# Side-chain variation in a minibinder against TcrX

The target is the putative transcriptional regulatory protein TcrX from Pirellulaceae.

Target sequence: MFDSSSVRILLVESEPVLAELASFRLELLGYRIDMVGTGSQAIEKVRTDPPDLLIVDSTLRDGDGLEWLARLRTEFKAETLPVMVFSLDPSLETVERAFYAGAQDYLITPFDPVTLENKIVQLASVICTASPRRSKRCDP

Starting binder sequence: SLRRLRRALRRRVPDRAVWASLIRAVRINLEEAIRQRKRAGGARGRELDSMIRMLRDMHRLMVEEL

Here is the predicted structure of the unmutated complex.
């Protein structure tokens, strides 16, 4: 088990109810959460204060979140910034678009809280094993 | 954060079906927090009490907007 307090998550979510629900659950697990509502705000945040893990909704107030993710991937690689996509759309087509854009996981919203927690723990554990410099906060 | 959510809710009520779906999500989260509270003590229990209070308030506000 790792120390979640060393993991910073940026949540890019335009729907305030979903943002609050996710924040509640992830803070309960001990993660540090920052929230922004647009892709424009998100890219500025990633560039100036990079998180350890990113959650982005496929639909944002200022555009398509998967197109945003594809652009992010020209600057930030999956190995250093894992991404989970939140989406109302359960279709295989959109799931495939998300992974093609550079996502490591996909969560259909409104989400089941246990499913969210499990997926985040899984992604966070990859951070601790793949990036030793960042893993100094991952206490077994 | 509840204060910010209250302002957002008063200004942006989404489509009725979407709103109902979000209310269900809040209820599911509340029910899980209550189940976890039964098994927790100490600091964990106090965190869950706070979360339960917030989720109950959130649910009430969202139902009032129907």
């Amino acid at each position: 088990m790792f120390d979640s307090s060393s993991v910073r998550i940026l949540l890019v979510e335009s729907e305030p109810v979903l943002a609050e629900l996710a924040s509640f659950r992830l803070e309960l697990l001990g993660y540090r959460i920052d929230m922004v509502g647009t892709g424009s705000q998100a890219i500025e945040k990633v560039r100036t204060d990079p998180p350890d893990l990113l959650i982005v909704d496929s639909t944002l107030r200022d555009g398509d979140g998967l197109e945003w993710l594809a652009r992010l991937r020209t600057e930030f690689k999956a190995e250093t910034l894992p991404v989970m996509v939140f989406s109302l759309d359960p279709s295989l087509e959109t799931v495939e678009r998300a992974f093609y854009a550079g996502a490591q996981d996909y969560l259909i919203t409104p989400f089941d809280p246990v499913t969210l927690e499990n997926k985040i723990v899984q992604l966070a554990s990859v951070i601790c094993t793949a990036s030793p410099r960042r893993s100094k906060r991952c206490d077994p | 954060s509840l204060r910010r959510l209250r302002r957002a809710l008063r200004r942006r009520v989404p489509d009725r079906a979407v709103w109902a779906s979000l209310i269900r999500a809040v209820r599911i989260n509340l029910e899980e927090a209550i189940r976890q509270r039964k098994r927790a003590g100490g600091a964990r229990g106090r965190e869950l009490d706070s979360m339960i209070r917030m989720l109950r308030d959130m649910h009430r506000l969202m139902v009032e907007e129907l």

All structures and binding outcomes described here are computed predictions, not measurements.

## Helices 2 and 3 against the target's helical face

The first round puts tyrosine in place of Met62, in binder helix 3, and the binder is predicted to fall far short of its parent, the starting design. Methionine rests against the target's Val17, whereas the tyrosine variant cannot be placed reliably on the target. A rigid aromatic ring may fit poorly where a flexible chain lay.

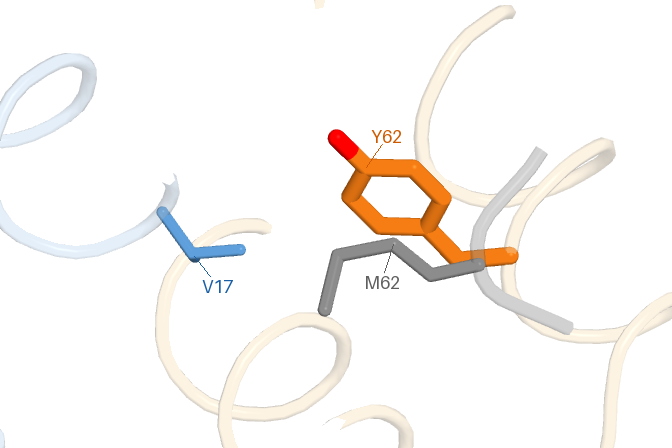
Tyrosine (orange) in place of Met62 (gray), overlaid on the parent's pose, with target Val17 in blue. These views use one predicted model apiece and draw its polar contacts as dashes; some don't hold up in repeat predictions, and the text doesn't count them.

The second round assesses lysine in place of Gln36, in helix 2; the modelled binder greatly underperforms the parent. Glutamine forms a hydrogen bond with target Arg25, and with lysine no credible complex emerges. Lysine cannot accept that bond and would probably repel the arginine.

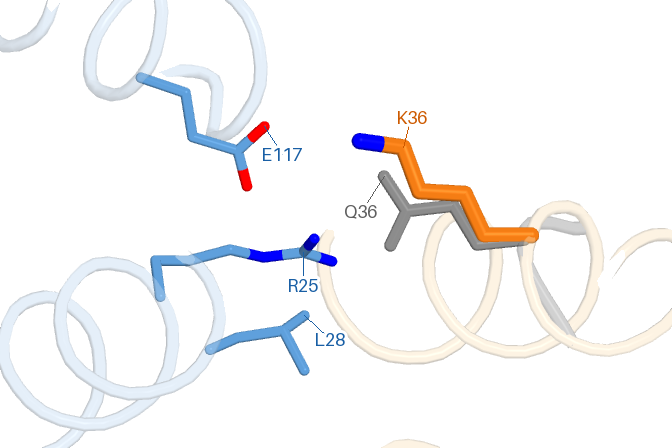
Lysine in place of Gln36, overlaid on the parent's pose, with target Arg25, Leu28 and Glu117.

According to the prediction, methionine in place of Ala25, in helix 2, makes the binder better at holding the target. Alanine touches only the target's Pro110, while methionine also reaches its Leu18, Leu21, Phe111 and Pro113. Neighbouring contacts shift, with binder Val18 and Ser21 now meeting Pro110 too. The long nonpolar chain seems to fill a hydrophobic hollow, and this variant becomes the parent.

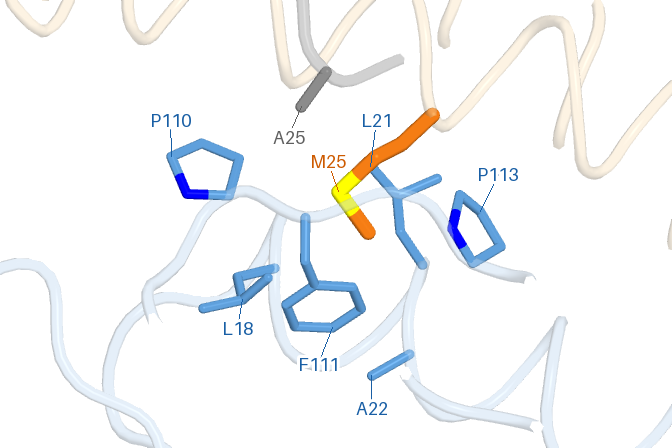
Methionine in place of Ala25, with target Leu18, Leu21, Pro110, Phe111 and Pro113.

Tyrosine in place of Ala33, further along helix 2, amounts to a large predicted setback. The alanine methyl group lies against target Leu28, and with tyrosine the binder's position becomes uncertain. The two proteins may approach too closely here to admit a ring.

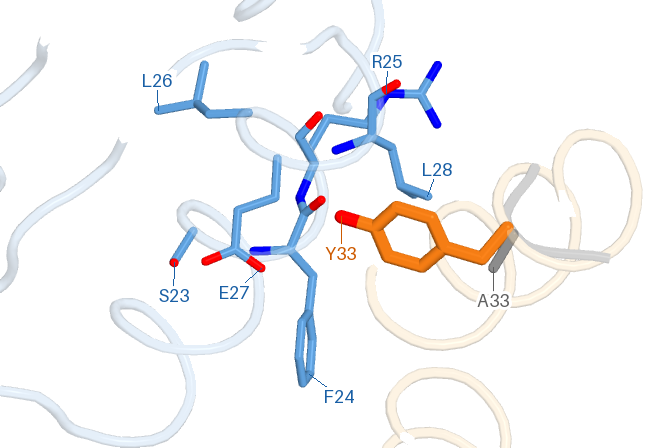
Tyrosine in place of Ala33, overlaid on the parent's pose, with target residues Ser23 to Leu28.

For glycine in place of Ser21, in helix 2, the computed interface is likely better than the parent's. Serine sits against target Pro110, which glycine only grazes, and binder Val18 moves from that proline to target Leu88. Although glycine usually costs helix stability, removing the side chain may let this helix settle more comfortably against the target's loops. The mutation is carried forward.

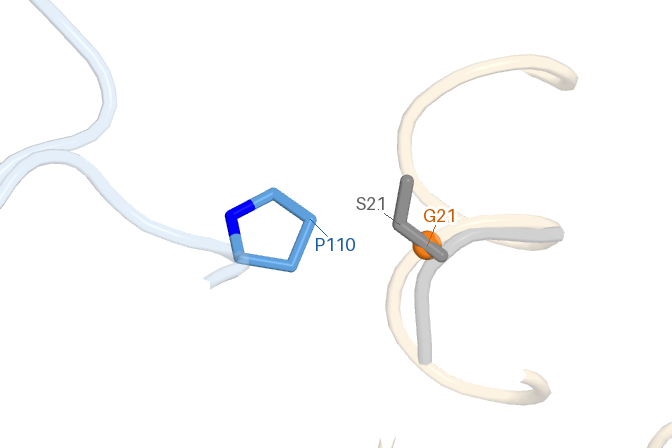
Glycine in place of Ser21, with target Pro110.

## The middle of helix 2

With methionine in place of Leu5 in helix 1 and glutamate in place of Asn29 in helix 2, the binder is expected to bind far less well than the parent. Leu5 contacts target Glu20, while Asn29 hydrogen-bonds to the backbone of target Leu21 and lies against the target's Arg25 and Pro113. The double variant has no dependable binding geometry. Glutamate may be too long for this site, but the effects of the two mutations cannot be separated.

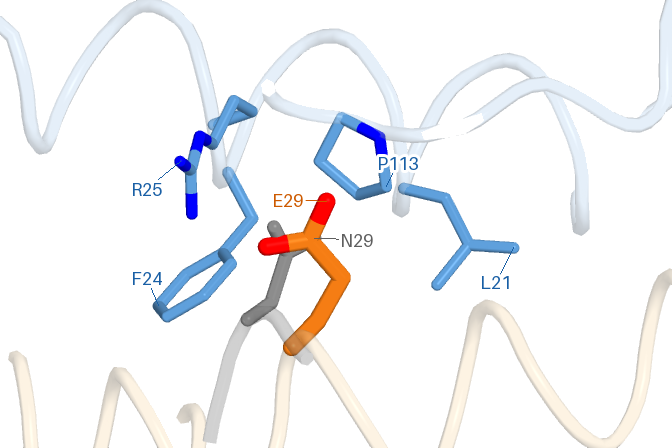
Glutamate in place of Asn29, with target Leu21, Phe24, Arg25 and Pro113.

Round seven assesses tyrosine in place of Asn29 alone; in the prediction, the binder performs far below the parent. The arrangement in which asparagine bonds to the backbone of target Leu21 gives way to an ill-defined complex. A position so near the target's main chain plausibly lacks room for a bulky residue.

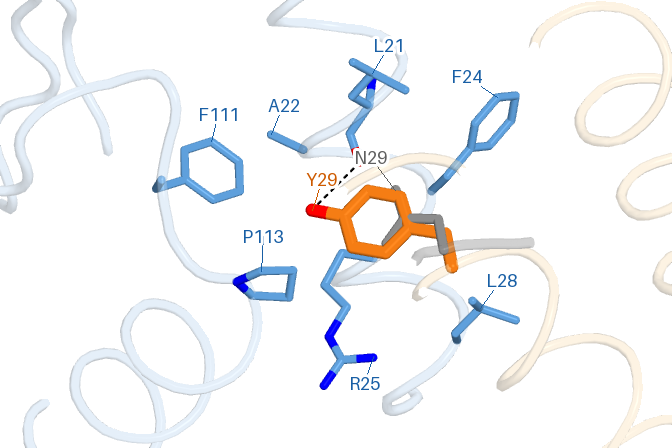
Tyrosine in place of Asn29, with target Leu21, Phe24, Arg25, Leu28 and Pro113.

The prediction indicates that lysine in place of Ala33 makes the binder much worse at holding the target. Alanine's contact with target Leu28 has no reliable counterpart, since the variant's placement is unresolved. Lysine and tyrosine differ in chemistry yet fare alike, which suggests that size is their shared problem.

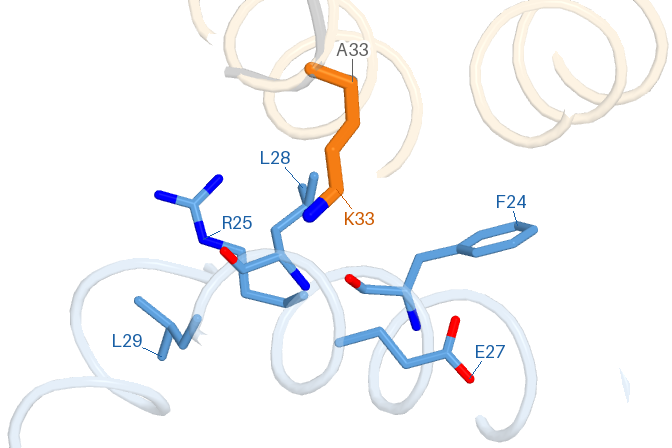
Lysine in place of Ala33, overlaid on the parent's pose, with target Arg25, Glu27 and Leu28.

## Along helix 3

Glutamate in place of Met62 is computed to be a severe setback. Methionine covers target Val17, whereas the glutamate variant finds no convincing orientation. A carboxylate is costly to strip of water beside valine, and together with the tyrosine result this suggests a preference for a flexible, nonpolar chain.

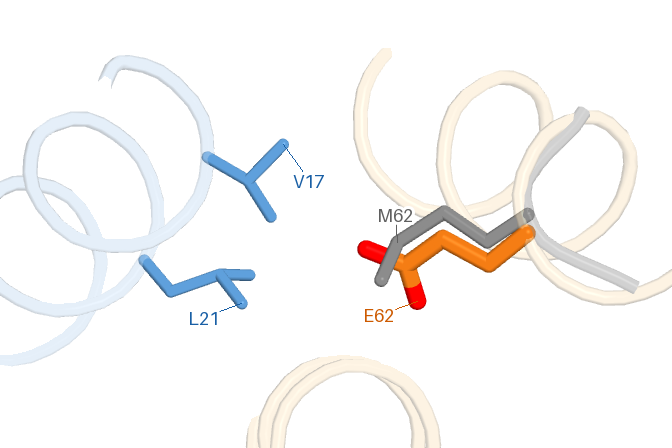
Glutamate in place of Met62, overlaid on the parent's pose, with target Val17 and Leu21.

For leucine in place of Met51, the modelled interface is likely far worse than the parent's. Methionine spans the target's Phe24 and Leu28, and the leucine variant yields no trustworthy complex. Both residues are hydrophobic and similar in size, so the loss probably reflects shape, as branched leucine has less reach and flexibility.

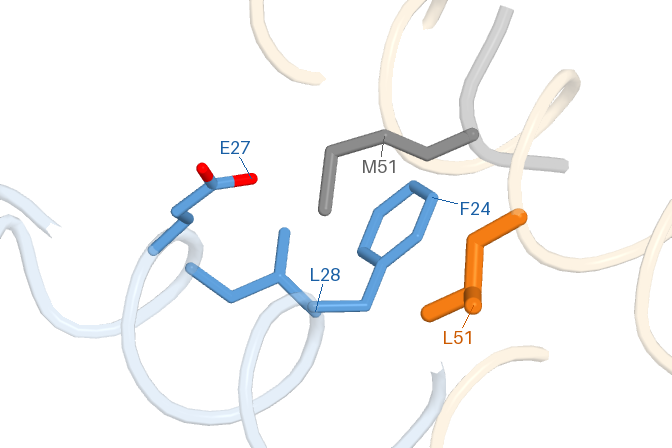
Leucine in place of Met51, with target Phe24, Glu27 and Leu28.

With arginine in place of Glu47, the binder is predicted to outbind the parent. Glutamate has no persistent partner on the target, while arginine lies along target Glu27 and forms a salt bridge with it. Reversing the charge presumably turns a repulsion into an attraction, outweighing some packing lost by binder Asn29 and Glu32. Arg47 joins Met25 and Gly21 in the parent.

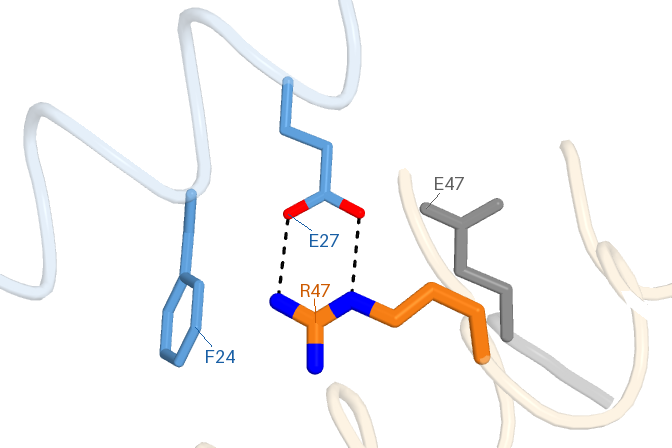
Arginine in place of Glu47, with target Phe24 and Glu27.

## The loop-facing patch and the acidic edge

Round twelve assesses valine in place of Leu22, in helix 2; the computed binder falls far behind the parent. Leucine touches the target's Leu18, Leu21 and Pro110, of which valine keeps only the proline. Binder Ala8, Val18 and Met62 also lose contacts. The shorter chain apparently cannot bridge the target's helix and loop.

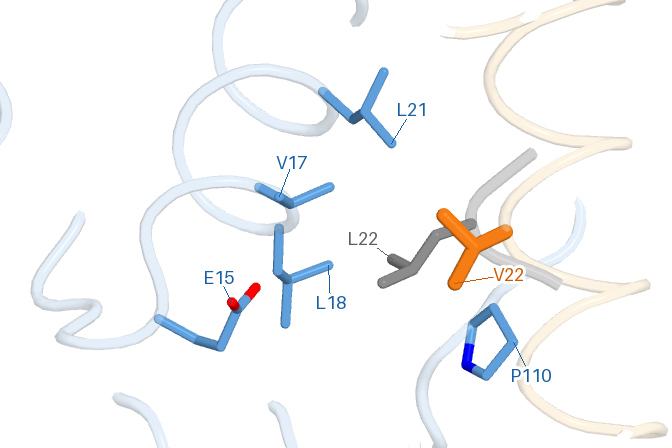
Valine in place of Leu22, with target Val17, Leu18, Leu21 and Pro110.

According to the prediction, phenylalanine in place of both Ala8 in helix 1 and Val18 in helix 2 makes the binder worse at holding the target. Phe8 adds the target's Glu15 and Val17 to an existing contact with its Pro16, and Phe18 meets target Leu88 and Pro110 just as valine does. Binder Met62, however, loses its contact with Val17. The added bulk may displace useful packing, though neither ring can be blamed individually.

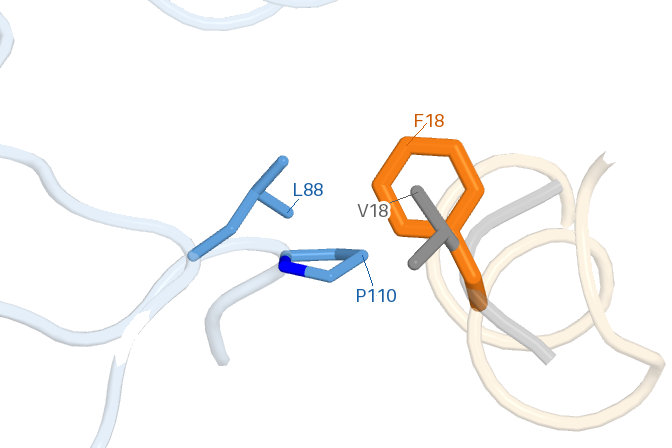
Phenylalanine in place of Val18, with target Leu88 and Pro110.

Asparagine in place of both Arg4 in helix 1 and Arg47 in helix 3 represents a major predicted setback. The arginines form salt bridges with target Glu20 and Glu27, respectively, and without them the binder has no well-defined position. This is consistent with a role for charge pairing along the target helix, although the share of each bridge is unknown.

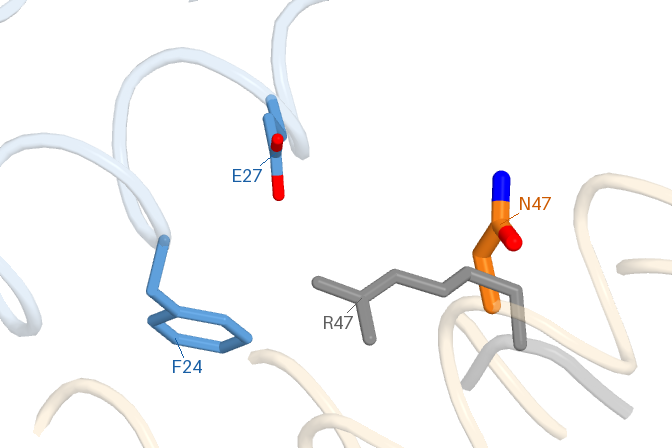
Asparagine in place of Arg47, with target Phe24 and Glu27.

## Around the target's Phe24, Arg25 and Leu28

For leucine in place of Ala33, the predicted interface is likely much poorer than the parent's. Leucine should suit alanine's partner, target Leu28, in chemical terms, yet no reliable complex results. Aromatic, charged and aliphatic replacements all fare badly, which strengthens the inference that space is limiting.

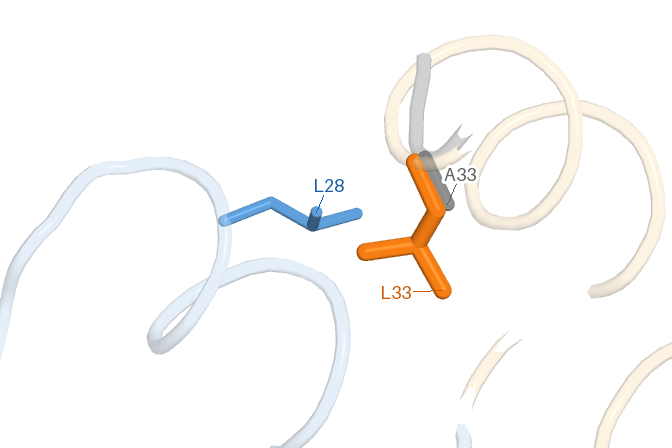
Leucine in place of Ala33, overlaid on the parent's pose, with target Leu28.

With aspartate in place of Glu32, in helix 2, the modelled binder appears to underperform the parent by a wide margin. Glutamate lies against target Leu28, whereas aspartate forms a salt bridge with target Arg25. Among other shifts, binder Asn29 loses its bond to the target backbone and Ala33 leaves Leu28. The new bridge seems to come at the expense of the surrounding fit.

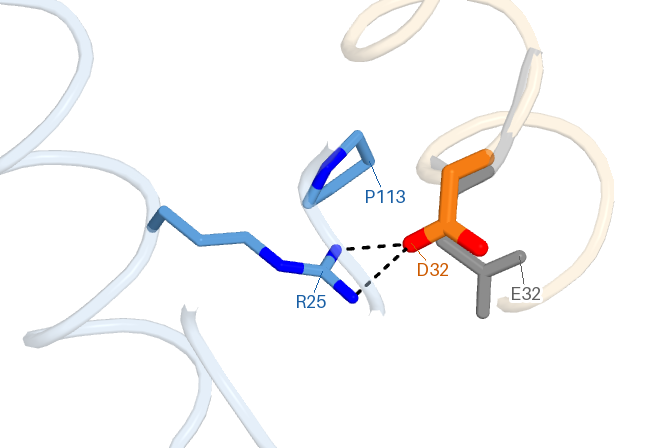
Aspartate in place of Glu32, with the parent overlaid on the new pose beside target Arg25 and Pro113.

Round seventeen assesses aspartate in place of Asn29; the binder is predicted to perform much like the parent, which is retained. Aspartate gives up the hydrogen bond to the backbone of target Leu21, but gains a salt bridge with the target's Arg25 and a contact with its Leu28. These changes may roughly cancel, suggesting that the site tolerates a negative charge on a short side chain.

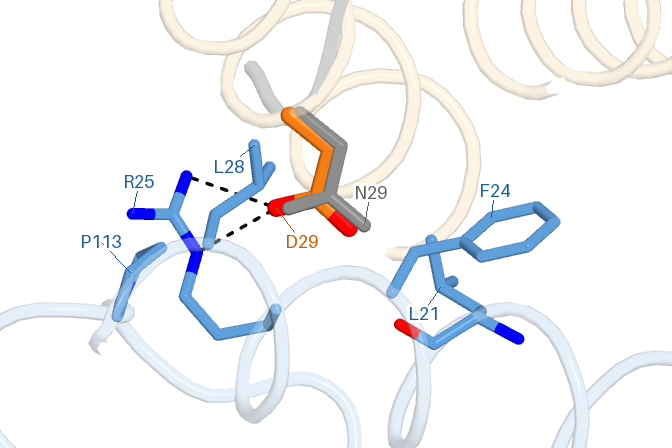
Aspartate in place of Asn29, with target Leu21, Arg25 and Leu28.

In the prediction, aspartate in place of Ile28 in helix 2, together with threonine in place of Met54 in helix 3, makes the binder better at holding the target. Asp28 keeps isoleucine's contact with target Pro113 and adds a hydrogen bond from its own backbone to target Arg25. Thr54 touches target Phe24 as methionine does, and binder Asn29 gains target Leu28. An acidic residue near Arg25 may help, but neither mutation is tested alone, and both pass into the parent.

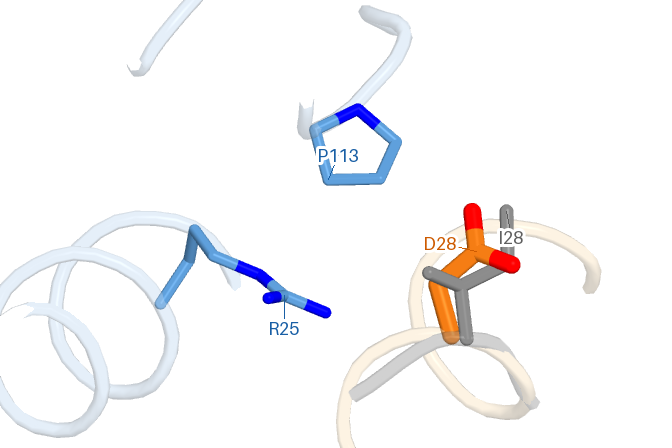
Aspartate in place of Ile28, with target Arg25 and Pro113.

Asparagine in place of Thr54 is computed to be an essentially neutral change. Both residues rest against target Phe24, so this contact seems to accept either small polar side chain. The parent keeps threonine.

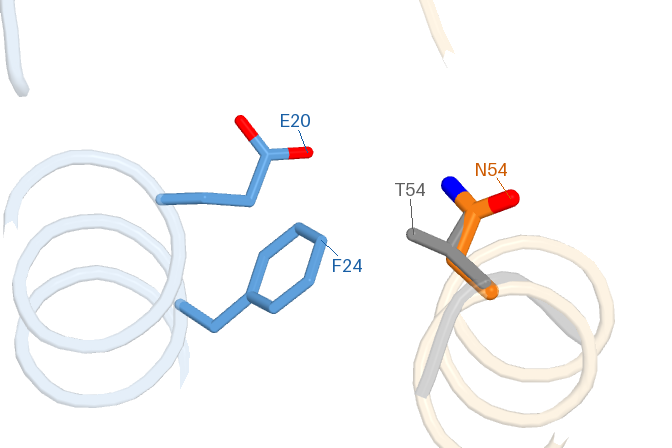
Asparagine in place of Thr54, with target Glu20 and Phe24.

## The interface as a whole

The best design is that of round eighteen, which carries Gly21, Met25, Asp28, Arg47 and Thr54 and is predicted to bind far better than the starting design.

Final binder sequence: SLRRLRRALRRRVPDRAVWAGLIRMVRDNLEEAIRQRKRAGGARGRRLDSMIRTLRDMHRLMVEEL

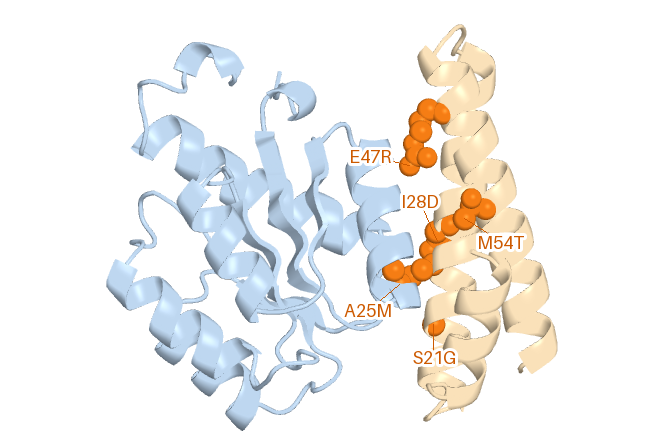
The final complex, with the target in pale blue, the binder in pale orange and the side chains that differ from the start as orange spheres.

The predictions favor a hydrophobic centre built from side chains with sufficient reach. On binder helix 2, Leu22 and Met25 connect the target's Leu18 and Leu21 with its loop at Pro110. On helix 3, Met51 covers target Phe24 and Leu28, and Met62 covers target Val17. Shortening position 22, branching position 51, or placing tyrosine or glutamate at 62 is strongly disfavored.

Elsewhere the models prefer compact binder residues: glycine at 21, alanine at 33, and asparagine or aspartate at 29. The favored polar pattern sets Arg47 opposite target Glu27 and keeps Glu32 and Gln36 near target Arg25 and Leu28. Binder Asp28 and Thr54 are supported as a pair, with asparagine serving about equally at 54.

The predictions argue against bulk at binder positions 29 and 33, paired aromatic rings at 8 and 18, lysine at 36, and the joint removal of the arginines at 4 and 47. They also disfavor aspartate at 32 despite its salt bridge, so a new contact is best weighed against the packing and hydrogen bonds it displaces.